User: How can a binder grip a largely helical surface where aromatic and aliphatic side chains lie among acidic and basic ones? The target is a bacterial DUF503 domain-containing protein, and the binder is a nanobody.

Target sequence: MSQVIIEFAVGKPSSWLQEKLDGFVWVLDRNLRHNRLGQAEGCYEEGILQVRADGISLAEIRSLVDAFTESMRHHGERLIVHVREINAVE

Starting nanobody: QVQLQESGGGLVQAGGSLTLSCAVSGLTVSRANVGWFRQAPGKEREFVAAILGSDGSGYYTDSVKGRFTISRDNAKNTVFLQMNSLKPEDTAVYYCAARGAAGVDSTRFGSGPDYWGQGTQVTVSS

Predicted complex (target, then binder):
Amino acid sequence: MSQVIIEFAVGKPSSWLQEKLDGFVWVLDRNLRHNRLGQAEGCYEEGILQVRADGISLAEIRSLVDAFTESMRHHGERLIVHVREINAVE
Amino acid sequence: QVQLQESGGGLVQAGGSLTLSCAVSGLTVSRANVGWFRQAPGKEREFVAAILGSDGSGYYTDSVKGRFTISRDNAKNTVFLQMNSLKPEDTAVYYCAARGAAGVDSTRFGSGPDYWGQGTQVTVSS
């Protein structure tokens, strides 16, 4: 089963942005746990928040990511984000 | 003790409107992430809308964009979901959930305890 990776290039995020990113990961994880028998978790390191999610398609995750980034843009925060799918070997 | 109590559900005809409320105690909504989730008969619970962080910005699943609006009243410590142009597909038990800022750290995101209400039934007749 493939996994979807979201990478937010956030540098040193403000406490405001940290709260927003935490909320996004929380909502995504709770949606996946209840709906798809999946999960999401976010790990921040060296300016990048990497969110790993299973139980969701690339099209669906992009829709959720677009909704989130639009909300951030309305508050003056333009996020650089990459979304990709990785295949499980074996 | 954190408690969430939903209200405002009921029966409404397709095309109608309802406003759901989530009254929160033990947690300050202005410093929390609060979300609405729903579970239709025979389906898994799904995300509907969330109000994220201190400025109250909203975030929605695609199927409700343009029809639903999440908001809050910090003085009443209450979050609302305004539901317009309701469709039979919106029939579900609606739950509010909240997560306080205490779960955030600099390396792990989205983890930590959260709190859930008991749900309110919304039924949309065709």
């Amino acid at each position: 089963m493939s996994q979807v990776i979201i990478e937010f290039a956030v540098g040193k995020p403000s406490s405001w942005l940290q709260e927003k990113l935490d909320g996004f990961v929380w909502v995504l994880d709770r949606n996946l746990r209840h709906n798809r028998l999946g999960q999401a978790e976010g790990c921040y390191e060296e300016g990048i928040l990497q969110v790993r999610a299973d139980g969701i398609s690339l099209a669906e995750i992009r829709s959720l990511v677009d909704a989130f980034t639009e909300s951030m843009r309305h508050h003056g925060e333009r996020l650089i984000v990459h979304v990709r799918e990785i295949n499980a070997v074996e | 003790q954190v408690q969430l109590q939903e209200s405002g559900g009921g029966l409404v005809q397709a095309g109608g409107s309802l406003t759901l409320s989530c009254a929160v105690s033990g947690l300050t909504v202005s410093r929390a992430n609060v979300g609405w989730f729903r579970q239709a008969p025979g389906k898994e619970r799904e995300f509907v809308a969330a109000i994220l962080g201190s400025d109250g910005s909203g975030y929605y699943t695609d199927s409700v964009k343009g029809r639903f609006t999440i908001s809050r009243d910090n003085a009443k410590n209450t979050v609302f979901l305004q539901m317009n142009s309701l469709k039979p597909e919106d029939t579900a038990v609606y739950y509010c959930a909240a997560r306080g800022a205490a779960g955030v750290d600099s390396t792990r995101f989205g983890s930590g305890p959260d709190y859930w209400g008991q749900g309110t039934q919304v039924t949309v007749s065709s």

Model: It has to cover the nonpolar patches while leaving nearby charges with partners or access to water. All structures and binding effects discussed here are computed, not measured. Numbering runs sequentially along each chain rather than by an antibody scheme.

User: Binder Asn33 in CDR1 hydrogen-bonds to the target's Glu19 backbone and lies against Gly23 and Trp26. Binder Asp55 in CDR2 contacts target Trp16 and His75 and pairs with Lys20. Does N33L/D55R preserve, improve or reduce binding?

Model: Predicted binding is greatly reduced, and no reliable complex emerges. Leucine cannot make the side-chain hydrogen bond, and arginine may repel target Lys20, so either could be responsible. The starting sequence remains the working design.

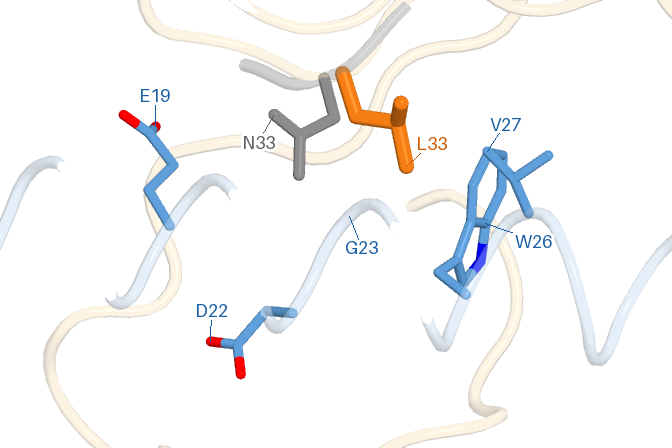
N33L near target Glu19, Gly23 and Trp26, with the old side chain gray, the new one orange and target residues blue. Only one of the repeated predictions is pictured each time, with dashes for its possible hydrogen bonds; only those that persist from model to model count as bonds in the text.

User: In CDR2, Ser54 grazes target Trp16, Glu19 and Lys20, while the binder's Gly58 backbone bonds to target Ser71. Should we expect S54L/G58D to help?

Model: No, expect no meaningful change. Leu54 skims target Glu19, and Asp58 has no steady partner. Contacts gained elsewhere may offset those lost. Neither mutation is kept.

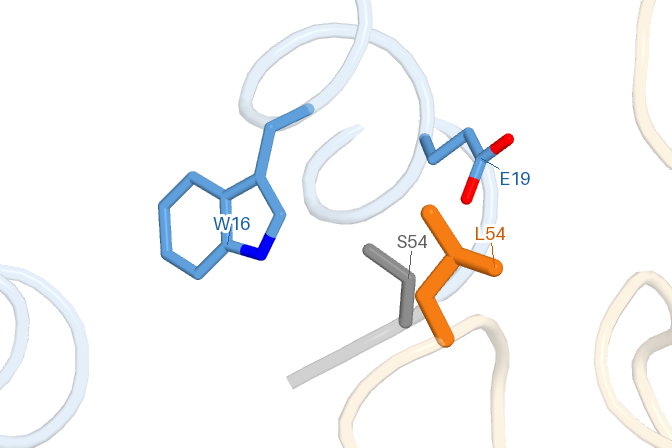
S54L beside target Trp16 and Glu19.

User: Phe109 in CDR3 sits among target Gln18, Leu21, Asp22, Val25, Tyr44 and Leu49, with a backbone bond to Gly42. What is the expected effect of F109Y?

Model: It is expected to enhance binding greatly, and it enters the working design. Tyr109 retains those contacts and adds a hydrogen bond to target Gln18. The ring probably fills the nonpolar pocket while the hydroxyl suits its polar edge.

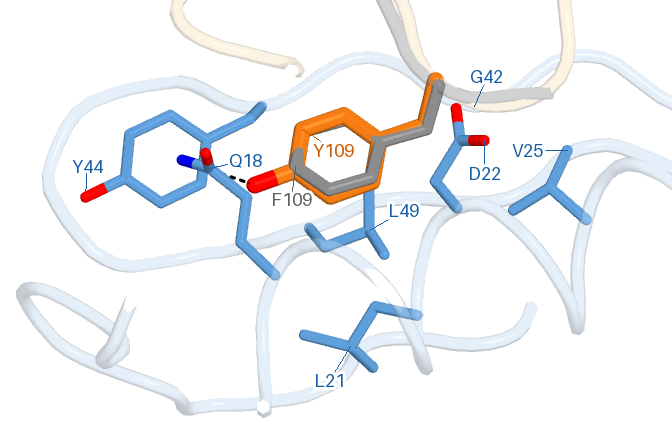
F109Y among target Gln18, Leu21, Val25 and Tyr44.

User: In CDR3, Arg99 forms a salt bridge with target Asp22 and leans on Trp26, and binder Val104 also touches that aspartate. How does binding fare with R99K/V104P?

Model: It is predicted to fall sharply, with no dependable binding geometry, so the pair is dropped. Proline may distort the loop, but this variant cannot separate that from lysine's shorter reach.

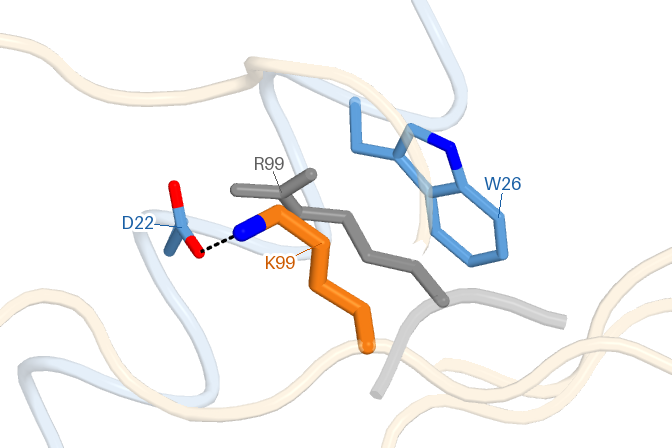
R99K with target Asp22 and Trp26.

User: Binder Tyr109 occupies its pocket and bonds to target Gln18. Would Y109I be an improvement?

Model: No, expect a steep decline, with no trustworthy placement of the nanobody. Isoleucine is hydrophobic, but its short, branched shape probably cannot replace a flat ring. Tyrosine stays.

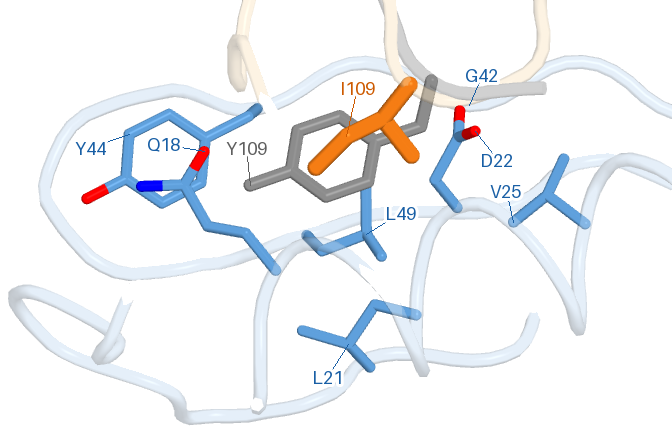
Y109I among target Gln18, Leu21, Tyr44 and Leu49.

User: Binder Asp55 now only brushes target Ser71, His74 and His75. Asp114 in CDR3 hydrogen-bonds to target Trp26 and pairs with Arg30. What should D55L/D114F do?

Model: It is expected to diminish binding severely and is discarded. No convincing complex is available to inspect, though losing the charge pair with target Arg30 is a plausible cause.

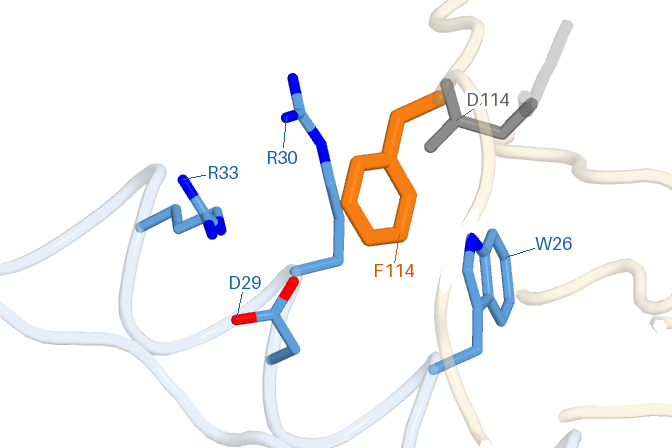
D114F near target Trp26, Asp29, Arg30 and Arg33.

User: Ser106 in CDR3 makes only glancing contact with target Tyr44. Is binding preserved, improved or reduced after S106P?

Model: Greatly reduced, in the prediction, so serine stays. Pro106 merely skims target Gln18 and Tyr44, and the contacts do not explain the loss. Proline might restrict the backbone leading into binder Tyr109.

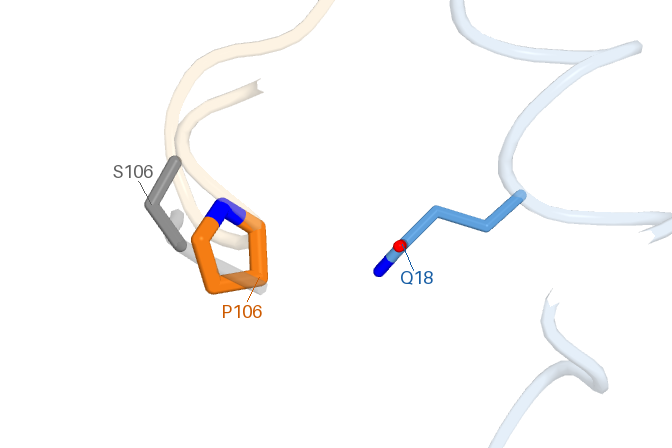
S106P beside target Gln18.

User: Gly53 in CDR2 scarcely reaches target Ser71. If we introduce G53L, should the binder improve?

Model: No, expect about the same binding. Leu53 rests against target Ala67, Phe68 and Ser71, and binder Arg31 gains contacts with target Ser15 and Glu19. Added contact need not bring a net benefit, and the mutation is left out.

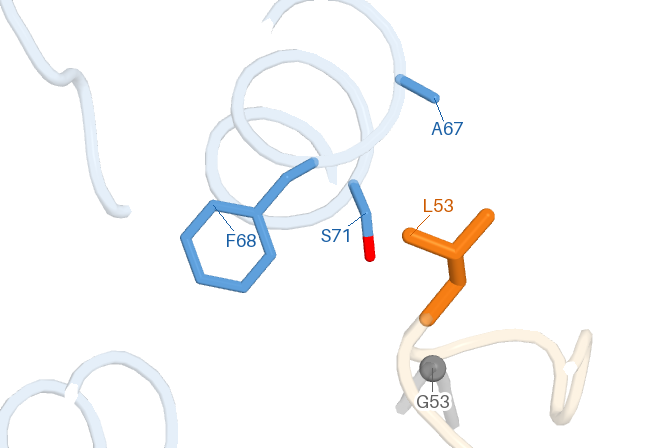
G53L near target Ala67, Phe68 and Ser71, with the old binder laid onto the new pose.

User: Arg108 in CDR3 lightly touches target Glu41 and Gly42, while binder Asp114 still holds target Trp26 and Arg30. What is the forecast for R108Y/D114Y?

Model: Much weaker predicted binding, without a credible docked arrangement, so neither is kept. Removing Asp114 is again a suspect, although the accompanying mutation prevents firm blame.

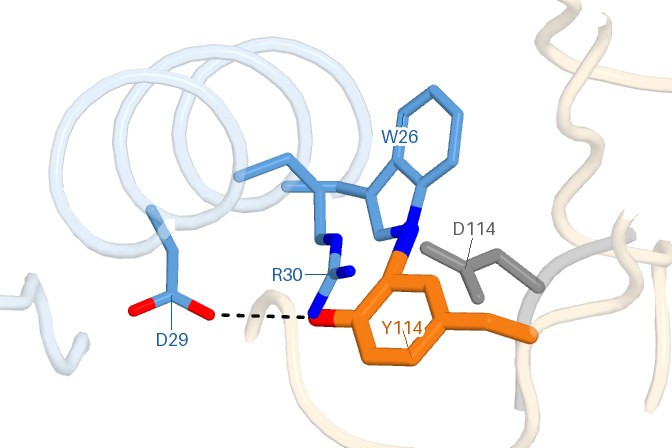
D114Y near target Trp26, Asp29 and Arg30.

User: Binder Asn33 still meets target Glu19, Gly23 and Trp26, and Ser57 in CDR2 now just grazes target Ser71. What happens to binding with N33H/S57T?

Model: It is predicted to improve, and both mutations join the working design. His33 hydrogen-bonds to target Asp22 and the backbones of Glu19 and Gly23, while lying against Trp26. Binder Thr57 meets target Lys20 and His75, and new framework contacts appear. Histidine's polar ring seems suited to this mixed surface, but the credit cannot be divided.

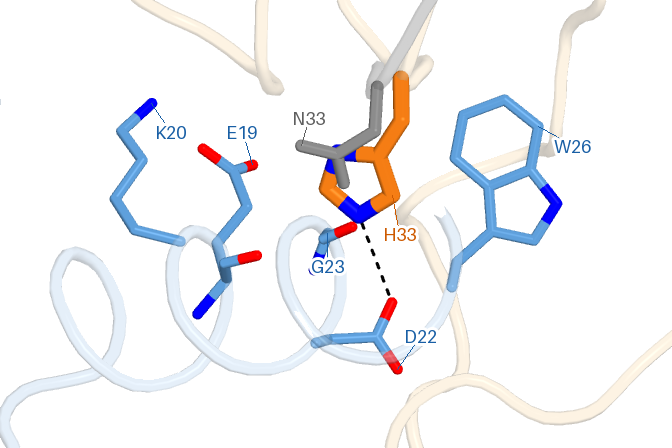
N33H among target Glu19, Asp22, Gly23 and Trp26.

User: Val34 in CDR1 has only marginal contact with target Trp26. Should we expect a gain from V34M?

Model: No, expect essentially no change. Met34 hardly reaches that tryptophan either, suggesting that the extra length adds little to the interface. Valine stays.

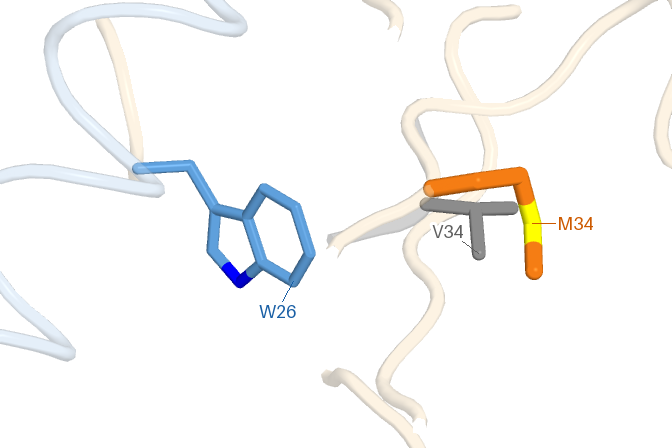
V34M beside target Trp26.

User: Binder Ser54 now hydrogen-bonds to target Glu19, and binder Asp55 again engages target Trp16 and Lys20. What effect should S54Y/D55Y have?

Model: It is expected to diminish binding and is set aside. Tyr54 makes a backbone bond to target Lys20, while Tyr55 only brushes target Trp16 and His75. The rings apparently fail to repay the lost salt bridge and side-chain hydrogen bonds.

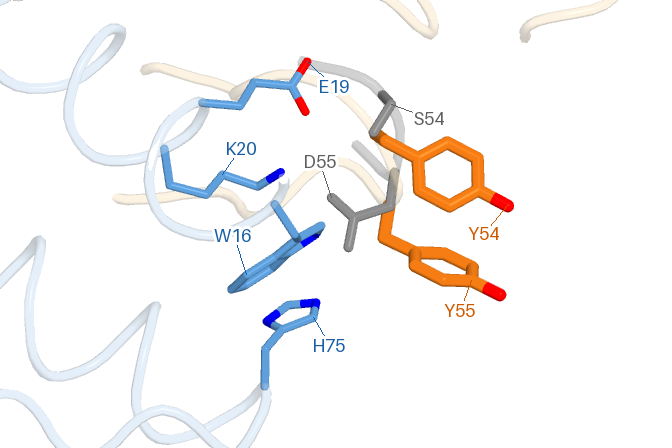
S54Y/D55Y near target Trp16, Glu19, Lys20 and His75.

User: Ala50 in CDR2 is just within reach of target Val27, as binder Ser106 is of target Gln18 and Tyr44. Does A50M/S106T preserve, improve or reduce binding?

Model: Modelled binding drops a long way, so neither is adopted. Met50 presses against target Gly23, Trp26 and Val27, binder Thr106 remains peripheral, and framework contacts with target Asn31, Asn35 and Arg36 are lost. Methionine may wedge the surfaces apart, though position 106 also appears sensitive.

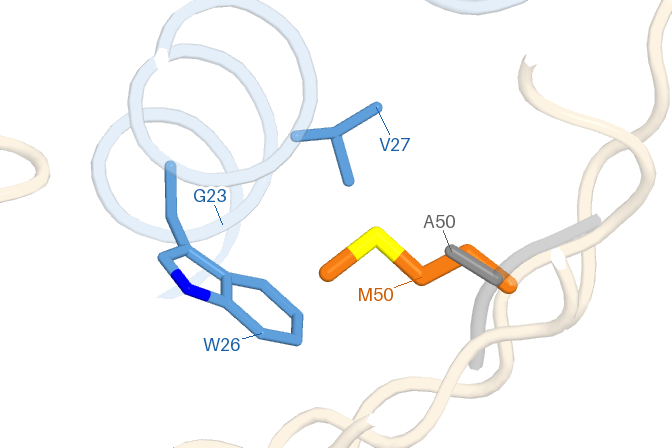
A50M against target Gly23, Trp26 and Val27.

User: Leu52 in CDR2 nestles against target Lys20, Gly23 and Phe68, with a backbone bond to that lysine. Would L52N help?

Model: No, expect a decline. Asn52 keeps the backbone bond and the contact with target Gly23 but loses the other packing, which suggests that nonpolar bulk matters here. Leucine stays.

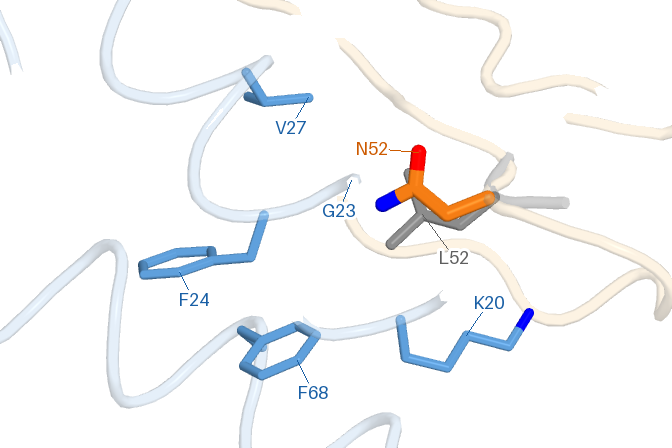
L52N near target Lys20, Gly23 and Phe68.

User: Binder Thr57 touches target Lys20 and His75, and binder Asp114 bonds to and lies against target Trp26 and Arg30. What is expected of T57Y/D114E?

Model: Weaker predicted binding, so the working design stands. Tyr57 engages target His74 and His75 but leaves Lys20, and neighboring CDR2 residues lose contacts. Binder Glu114 retains the salt bridge and hydrogen bond but no longer packs against target Trp26. Either larger side chain may disturb the fit.

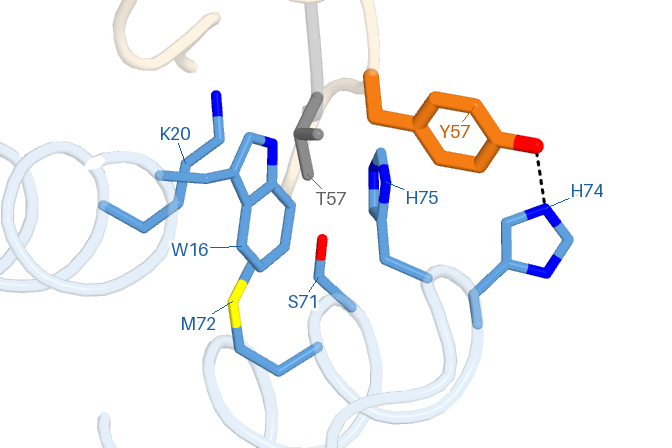
T57Y near target Lys20, His74 and His75.

User: The binder's Gly58 backbone bonds to target Ser71, and binder Arg99 still meets target Asp22 and Trp26. How does binding respond to G58S/R99K?

Model: It is predicted to improve, and both are carried forward. Ser58 and Lys99 make the same contacts as their predecessors, leaving the gain unexplained. Lysine is tolerated here, which points toward proline as the trouble in R99K/V104P, although the surrounding sequence differs.

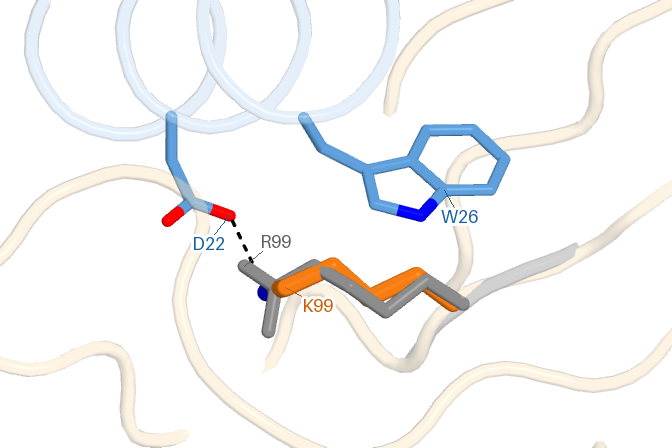
R99K beside target Asp22 and Trp26.

User: Tyr59 in CDR2 covers target Phe24, Ala67 and Phe68. Binder Tyr109 remains in its pocket, now without the hydrogen bond to target Gln18. Should Y59N/Y109L improve the binder?

Model: No, expect a large decline. Asn59 touches target Val27 instead of the former patch. Binder Leu109 keeps the backbone bond but loses target Gln18, Val25 and Tyr44, and some framework contacts disappear. Lost aromatic packing at either site is the likely cause, so both tyrosines stay.

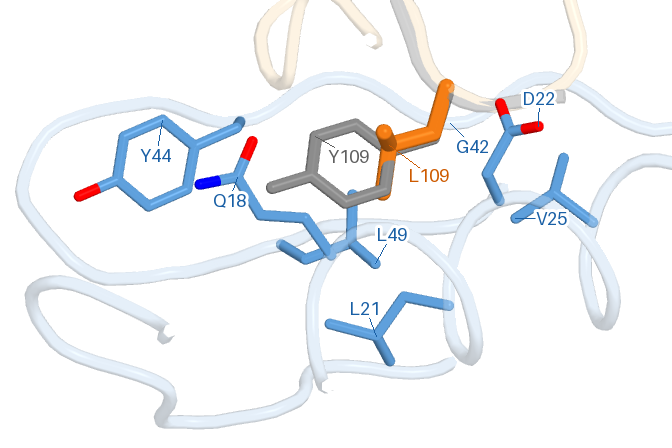
Y109L among target Gln18, Leu21, Val25, Tyr44 and Leu49.

User: Which design comes out best overall?

Model: The one carrying N33H/S57T/G58S/R99K/F109Y, which is predicted to bind far better than the start and has a confidently modelled interface.

Final sequence: QVQLQESGGGLVQAGGSLTLSCAVSGLTVSRAHVGWFRQAPGKEREFVAAILGSDGTSYYTDSVKGRFTISRDNAKNTVFLQMNSLKPEDTAVYYCAAKGAAGVDSTRYGSGPDYWGQGTQVTVSS

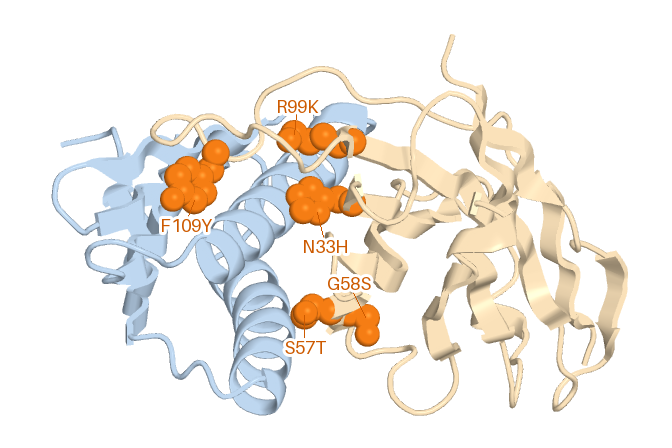
The whole final complex, with the target pale blue, the binder pale orange and side chains that differ from the start as orange spheres.

User: What does this target want from a binder?

Model: The predictions favor nonpolar side chains of the appropriate shape, bordered by matched polar groups. The clearest case is binder position 109, where tyrosine outperforms phenylalanine and isoleucine in the pocket around target Leu21, Val25 and Tyr44. Binder Leu52 and Tyr59 supply further packing, while framework residues Phe37, Phe47 and Trp116 cover the target helix from Val27 to His34.

Around these, the favored design pairs binder Asp55 with target Lys20, binder Lys99 with target Asp22, and binder Asp114 with target Arg30. It also has a hydrogen-bonding ring at binder position 33 and small polar residues at 57 and 58. These polar preferences come from paired mutations, so they are less certain individually.

The predictions argue against proline at binder position 106 and asparagine at 52. More tentatively, they discourage proline at 104, removing the acid at 114, and bulky side chains at 50, 55 or 57. Hydrophobic bulk added at 34 or 53 brings no expected gain.